# Designing an antibody against a DUF6150 family protein

The target is a DUF6150 family protein from Alteromonadaceae, possibly one domain of a longer chain. The site combines loops with neighbouring strands and a short helix.

Target sequence: MRVFQTFNQGEAHYIAYITQDVSQADLCVYITKNQGLAYGENRWFITNNKTQTDKTLFFGSRGSAQLVVCFVNSPALAGWQRNHPLQGKLCRF

Starting antibody Fv: VH: EVQLVQSGPELKKPGASVKVSCKASGYTSTNAIINWVRQAPGQGLEWMGWIDTGTGKTTYADDFKGRFVFSLDTSVSTAYLQISSLKAEDTAVYYCEREDDYINWGQGTLVTVSS VL: DIQVTQSPSSLSASVGDRVTITCITSTDIGTNLNWYQQKPGKVPKLLISGTKFLEPGVPSRFSGSGSGTDFTLTISSLQPEDVATYYCLQVENLPRTFGQGTKVEIK

Predicted starting complex, target first:
Amino acid sequence: MRVFQTFNQGEAHYIAYITQDVSQADLCVYITKNQGLAYGENRWFITNNKTQTDKTLFFGSRGSAQLVVCFVNSPALAGWQRNHPLQGKLCRF
Amino acid sequence: EVQLVQSGPELKKPGASVKVSCKASGYTSTNAIINWVRQAPGQGLEWMGWIDTGTGKTTYADDFKGRFVFSLDTSVSTAYLQISSLKAEDTAVYYCEREDDYINWGQGTLVTVSS
Amino acid sequence: DIQVTQSPSSLSASVGDRVTITCITSTDIGTNLNWYQQKPGKVPKLLISGTKFLEPGVPSRFSGSGSGTDFTLTISSLQPEDVATYYCLQVENLPRTFGQGTKVEIK
Repeated sequence: MRVFQTFNQGEAHYIAYITQDVSQADLCVYITKNQGLAYGENRWFITNNKTQTDKTLFFGSRGSAQLVVCFVNSPALAGWQRNHPLQGKLCRF
Repeated sequence: EVQLVQSGPELKKPGASVKVSCKASGYTSTNAIINWVRQAPGQGLEWMGWIDTGTGKTTYADDFKGRFVFSLDTSVSTAYLQISSLKAEDTAVYYCEREDDYINWGQGTLVTVSS
Repeated sequence: DIQVTQSPSSLSASVGDRVTITCITSTDIGTNLNWYQQKPGKVPKLLISGTKFLEPGVPSRFSGSGSGTDFTLTISSLQPEDVATYYCLQVENLPRTFGQGTKVEIK
């Protein structure tokens, strides 16, 4: 998923909370440096260039977040940790 | 920057087994997905499946469930493809492809199955 | 499984010609399609990822476009070193599926 990081909550498709604790995450995400390999829901390319992105995210508080994410250091560790309403729908409109 | 070196060509009889190795070096990351790709002589590319180097989890395409087994030895940064009960139709070049932030191919391993 | 139909299966063109290769998928895959080049006797090489993103070192005469089910690889001006078989690969769903390939030759 190619993600535009916004600092304007009102334009975001989703609000996400970043946790360091994998046991609290809904989704573990691998951040890739290659936007062409950012396919599926579990691999993200994050950019401030809005014109080539699938979704706009605001990284905010846990209380406002629709999604709790934990960033992982391998695509092997990426994936949904539990059933979630956004599973299968995160990259789609 | 990652280099993949596969084991040398294999000549086997039907019913034998073969184990192809795919050794990685030059890592800046420890974990990736290793795809296995088959190419029969004069034919196109065929995705066989993958192994996740972090979890050891495997996924096989339907045609490769059974006689084809992916495995890892992480102590030597090596992925393996084992083919049991070899058939003449298994004659092909077998590629490993490492997938992290980059795509890197092994040089391929020719497996020939002939009476 | 997602079927990927690649066309043409082969083509012959002159140096400097514009070459177009097409992949059509049986279901919507968004932009999750890669293009590979395999020169004769060589290993495959990733050219384009995510439909349109050129890999480092790939000449700018290569471009990709499309979304959903219809995808195109374009070589704007064919060069002698572009003689190869080109493959698309859908990476939206498991199992991943290659197109059958397009062999490009010089007249």

Every structure and outcome here is a computer prediction, and no binding has been tested in the laboratory. Numbering is sequential along each chain. Antibody residues are marked heavy or light, and all others are the target's. Each round is compared with the parent, the best design so far.

## 1. What do heavy I33->L, light S49->R and light G50->Y do?

The predicted effect is strongly negative, and no reliable pose emerges. In the parent, heavy I33 in CDR-H1 grazes R43, framework residue light S49 rests on G36, and light G50 in CDR-L2 shares a backbone hydrogen bond with G36. Two large side chains probably crowd this close approach.

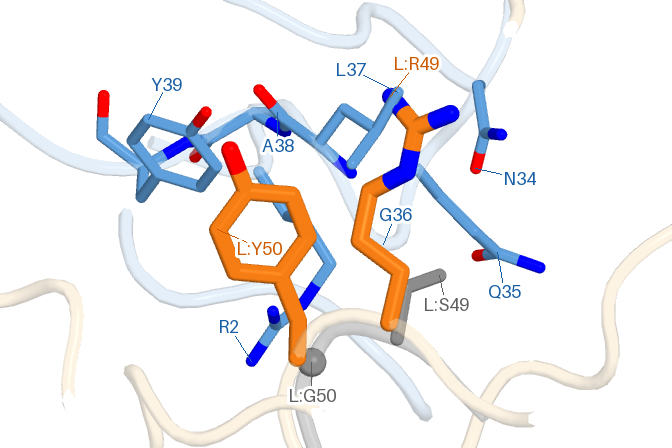
Light S49->R and G50->Y near G36, laid onto the parent's pose, with old side chains gray, new ones orange and target residues blue. Here and below, any dashes link polar atoms that lie close in one sampled model; the text goes by what most predictions agree on, which may be fewer bonds.

## 2. How do heavy D101->Y and light E55->Q fare?

Their predicted effect is also strongly negative, leaving the pose uncertain. Heavy D101 in CDR-H3 hydrogen-bonds to T32 and the K33 backbone, and through its own backbone to N34. Tyrosine is unlikely to reproduce the compact carboxylate's bonds. Light E55 in CDR-L2 only brushes N34, making it the less likely cause.

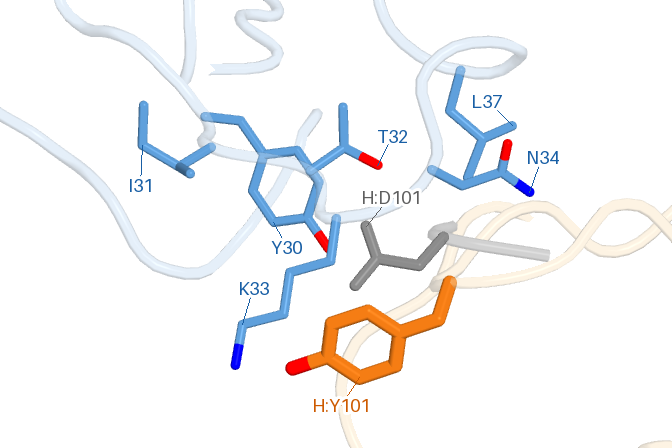
Heavy D101->Y beside T32, K33 and N34.

## 3. What follows from heavy N31->D, heavy I103->V and light N93->K?

The predicted effect is negative, with no dependable pose. In the parent, heavy N31 skims S74, heavy I103 in CDR-H3 packs against L37, and light N93 in CDR-L3 has no steady partner. Valine may shorten the hydrophobic contact, and aspartate removes a hydrogen-bond donor, but the causes cannot be separated.

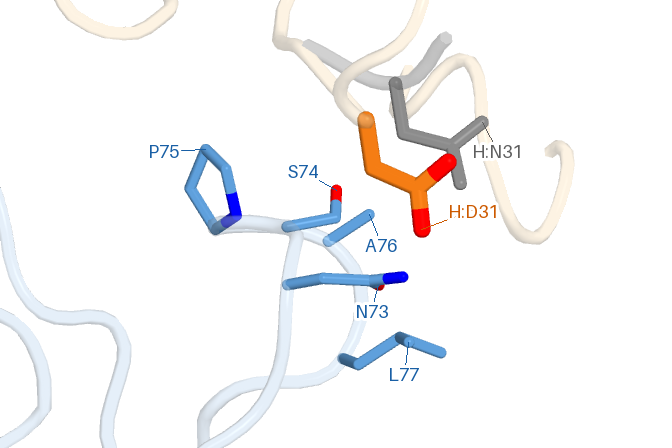
Heavy N31->D near N73 and S74, laid onto the parent's pose.

## 4. What about heavy I33->L with light N34->D?

This pair has a positive predicted effect and is carried forward. Heavy L33 trades a faint touch on R43 for nonpolar packing on P75. In CDR-L1, light N34 only grazed G36 and L37, whereas light D34 packs against Y39 and hydrogen-bonds to it, as suits a carboxylate near a tyrosine. Light R96 stops packing on Y39. Since heavy L33 is tolerated here, the light substitutions probably account for round 1.

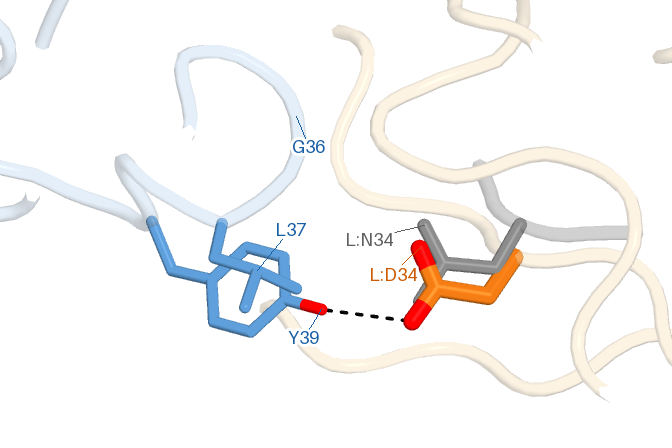
Light N34->D with G36, L37 and Y39.

## 5. What happens with light S49->Y and light F53->Y?

The predicted effect is heavily negative, and the antibody cannot be placed with confidence. Light S49 lies against G36, while light F53 in CDR-L2 covers R2, Q35, G36 and Q52. A ring replacing the small serine may not fit, though the hydroxyl added at light 53 could also interfere.

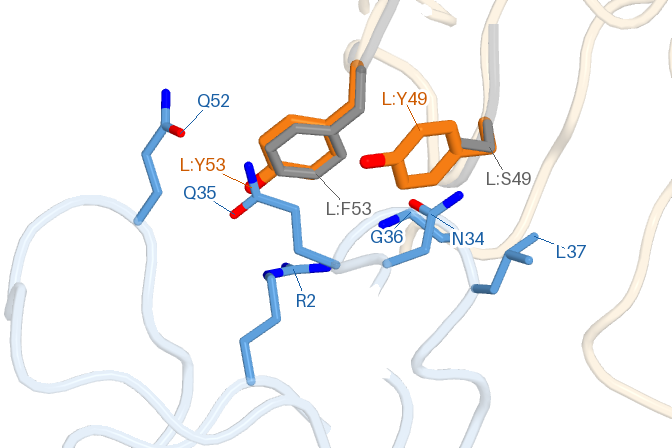
Light F53->Y and S49->Y near R2, Q35, G36 and Q52, laid onto the parent's pose.

## 6. What do heavy D101->R and light F53->D bring?

They bring a large negative predicted effect and no trustworthy pose. Arginine puts a long, positive side chain where heavy D101 bonds to T32 and the K33 backbone. Aspartate at light 53 could in principle pair with R2, but gives up the ring's broad packing surface.

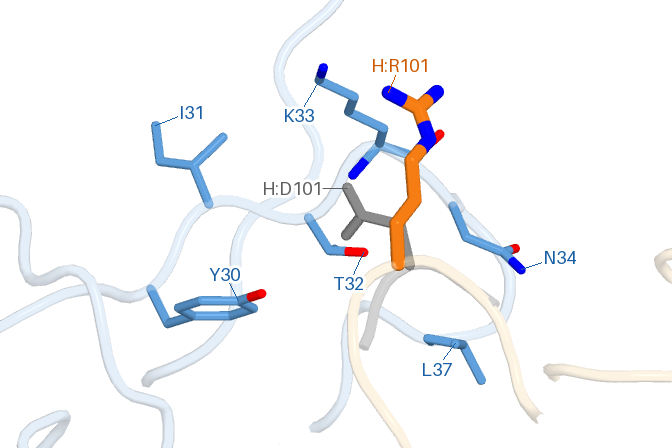
Heavy D101->R beside T32, K33 and N34, laid onto the parent's pose.

## 7. How do heavy K57->L and light V91->P fare?

The predicted effect is strongly positive, and both join the parent. In CDR-H2, heavy K57 had no steady contact, while leucine packs on the nonpolar A76. Light P91 keeps valine's packing on Y39 and may stiffen CDR-L3. Light E92 now lies against Y39 and G40, and heavy N31 gains a hydrogen bond to S74. Either substitution, or both, could be responsible.

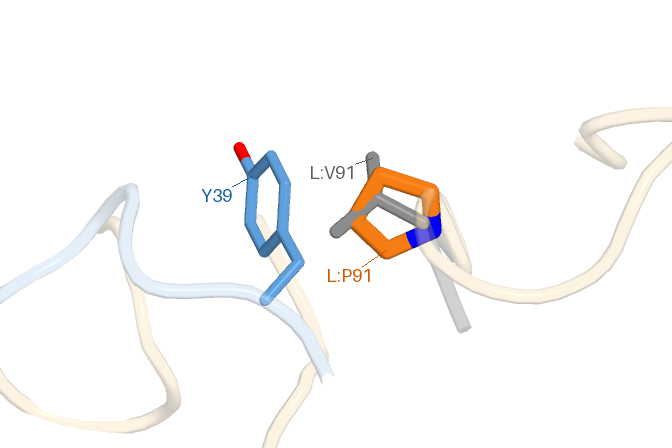
Light V91->P beside Y39.

## 8. What comes of heavy T55->I, light G30->N and light S49->E?

The predicted effect is sharply negative, with the pose unresolved. In the parent, heavy T55 in CDR-H2 packs on L77, and light G30 in CDR-L1 has no lasting contact. Light S49 has now been replaced by a positive, an aromatic and a negative residue, each in a much poorer variant. That suggests limited room beside G36.

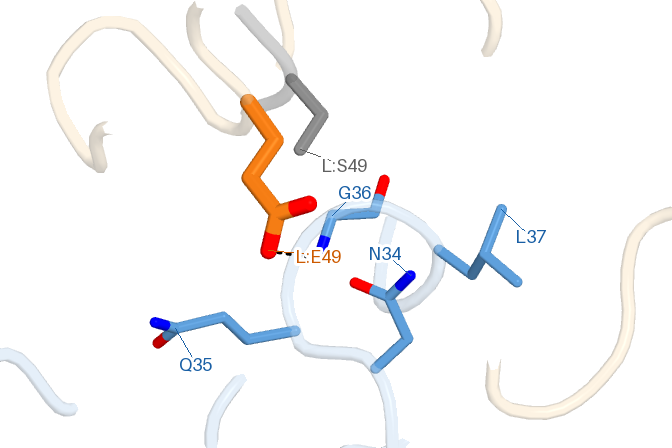
Light S49->E near Q35, G36 and L37.

## 9. What about heavy L33->E, light P91->W and light E92->K?

Together they have a strongly negative predicted effect, and the antibody adopts a different pose. Heavy E33 abandons P75 for a hydrogen bond to H13 and a salt bridge with K55. Light W91 packs on C91 and R92 instead of Y39, and light K92 leaves Y39 and G40 to graze F93. The new contacts apparently cannot replace the old packing.

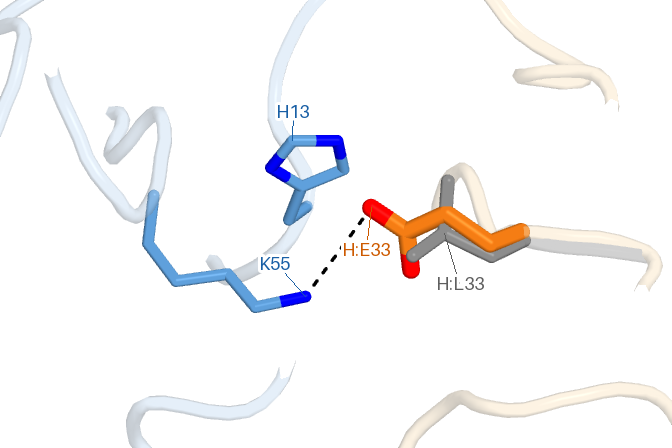
Heavy L33->E with H13 and K55, the parent laid onto the new pose.

## 10. What do light G50->P and light F53->I do?

Again the predicted effect is strongly negative, and no convincing pose forms. Proline restricts the backbone and lacks an amide hydrogen, so it may break the bond from light G50 to G36. Isoleucine stays hydrophobic but lacks the flat face that light F53 lays over R2, Q35, G36 and Q52.

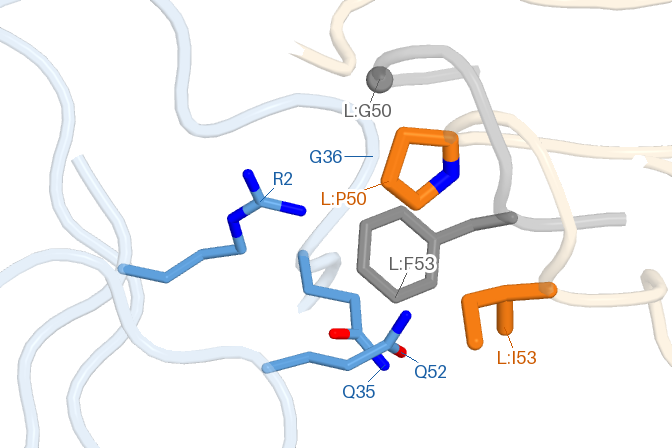
Light F53->I and G50->P near R2, Q35, G36 and Q52.

## 11. What follows from heavy Y102->F and light E92->D?

The predicted effect is negative. Heavy F102 in CDR-H3 grazes L37 as tyrosine did, along with N34, and light D92 keeps the packing on Y39 and G40. Elsewhere, heavy D101 loses its bonds to T32 and K33, and R2 switches its hydrogen bond from light T31 to light S49. Heavy E99 and heavy I103 gain packing on L37 and G36 respectively, which seems too little compensation.

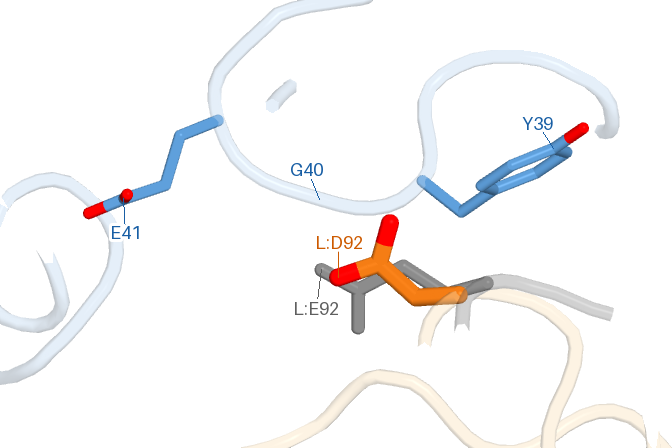
Light E92->D with Y39, G40 and E41.

## 12. How do heavy T55->I, heavy I103->T and light T31->I fare?

A large negative effect is predicted. Heavy I55 still packs on L77, but the smaller, polar heavy T103 hardly reaches L37. Light I31 lacks the hydroxyl that bonded to R2 and merely brushes R2 and D54. Heavy D52 shifts its bond from the A76 backbone to S74, heavy N31 loses S74, and light G50 loses its bond to G36. The interface seems to loosen on both chains.

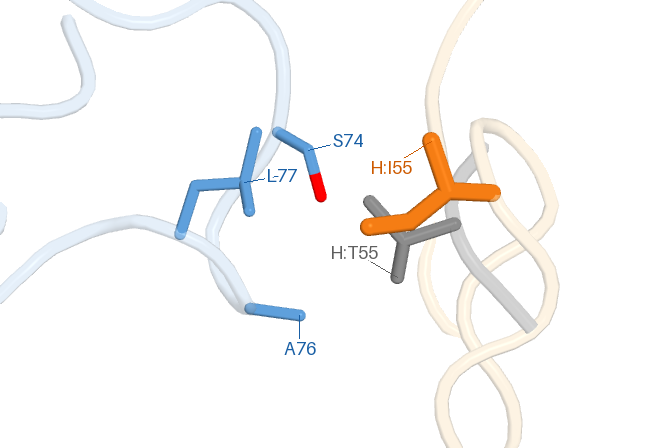
Heavy T55->I with S74, A76 and L77.

## 13. What happens with light E92->D and light L94->P?

The predicted effect is about neutral, so the parent stays. The shorter light D92 keeps Y39 but no longer packs on G40, and light 94 in CDR-L3 has no steady contact before or after. Heavy N31 gains a bond from its backbone to Y30. Aspartate looks tolerable at light 92, which hints that heavy Y102->F drove round 11.

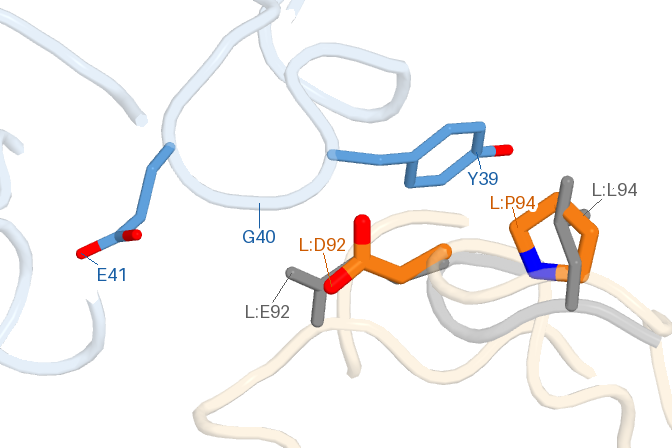
Light E92->D and L94->P with Y39, G40 and E41.

## 14. What do light N32->S, light E92->D and light N93->K bring?

Here the predicted effect is positive, and all three are kept. Light S32 in CDR-L1 preserves asparagine's packing on Y39 and its hydrogen bond to the G40 backbone. Light D92 retains Y39 but loses G40, and light K93 finds no steady partner. R2 loses its bond to light T31 and sits near the like-charged light K52. These contacts do not explain the gain.

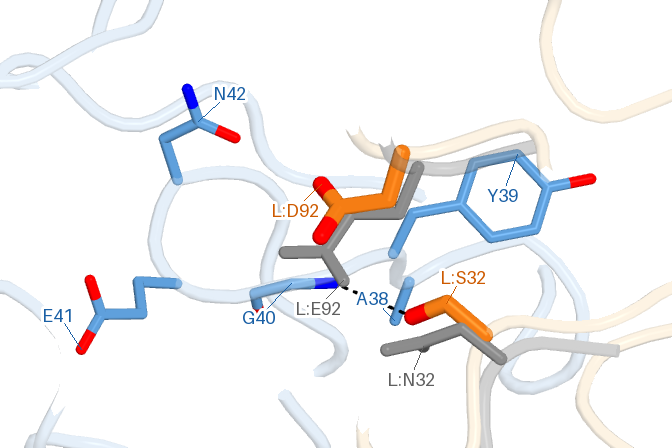
Light N32->S and E92->D with Y39, G40 and E41.

## 15. What comes of heavy T30->L and heavy L33->P?

Their predicted effect is negative. Heavy 30 has no steady contact either way. Heavy P33 packs on A76 as well as P75, and heavy W50 also reaches A76. However, heavy N31 loses its bonds to S74 and the N73 backbone, and heavy D52 loses the A76 backbone. Proline may reshape CDR-H1, adding packing at the cost of hydrogen bonds.

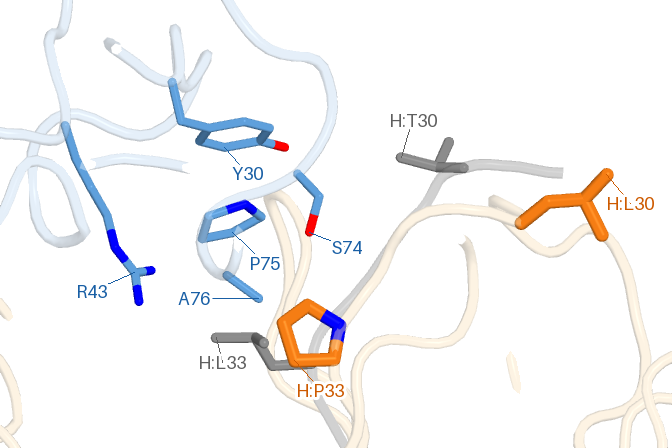
Heavy L33->P and T30->L near S74, P75 and A76.

## Which design is best overall?

The round 14 design is predicted to be far better than the start, with a confidently modelled interface. It carries heavy I33->L and K57->L, plus light N32->S, N34->D, V91->P, E92->D and N93->K.

Final sequence: VH: EVQLVQSGPELKKPGASVKVSCKASGYTSTNALINWVRQAPGQGLEWMGWIDTGTGLTTYADDFKGRFVFSLDTSVSTAYLQISSLKAEDTAVYYCEREDDYINWGQGTLVTVSS VL: DIQVTQSPSSLSASVGDRVTITCITSTDIGTSLDWYQQKPGKVPKLLISGTKFLEPGVPSRFSGSGSGTDFTLTISSLQPEDVATYYCLQPDKLPRTFGQGTKVEIK

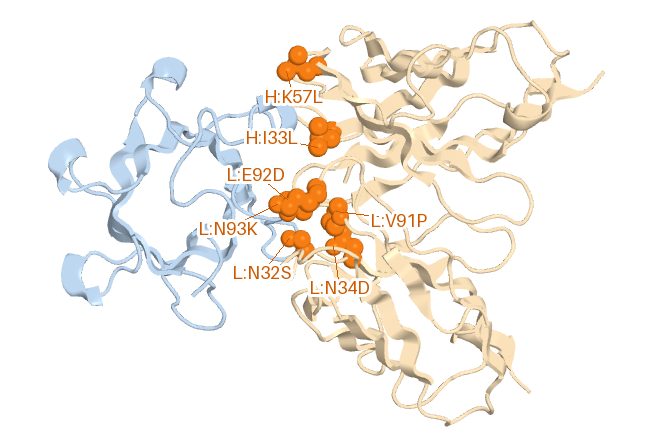
The final complex, with the target pale blue, the antibody pale orange and side chains that differ from the start as orange spheres.

## What does this target want from a binder?

The predictions favor surrounding Y39 with compact side chains: light S32, P91 and D92 for packing, and light D34 for a hydrogen bond too. Beside G36 they favor small residues at light 49 and 50, with phenylalanine at light 53.

On the helix from P75 to L77, they favor leucines at heavy 33 and 57 and packing from heavy T55, with hydrogen bonds from heavy N31 and D52. In CDR-H3 they favor aspartate at heavy 101 for T32 and K33, and isoleucine at heavy 103 for L37. Acidic heavy E99 and light D28 form salt bridges with R43 and R92.

The predictions disfavor bulk beside G36, replacing heavy D101 or light F53, shrinking heavy I103, and gaining packing at the expense of hydrogen bonds. Because substitutions always come in groups here, each single-position preference is an inference.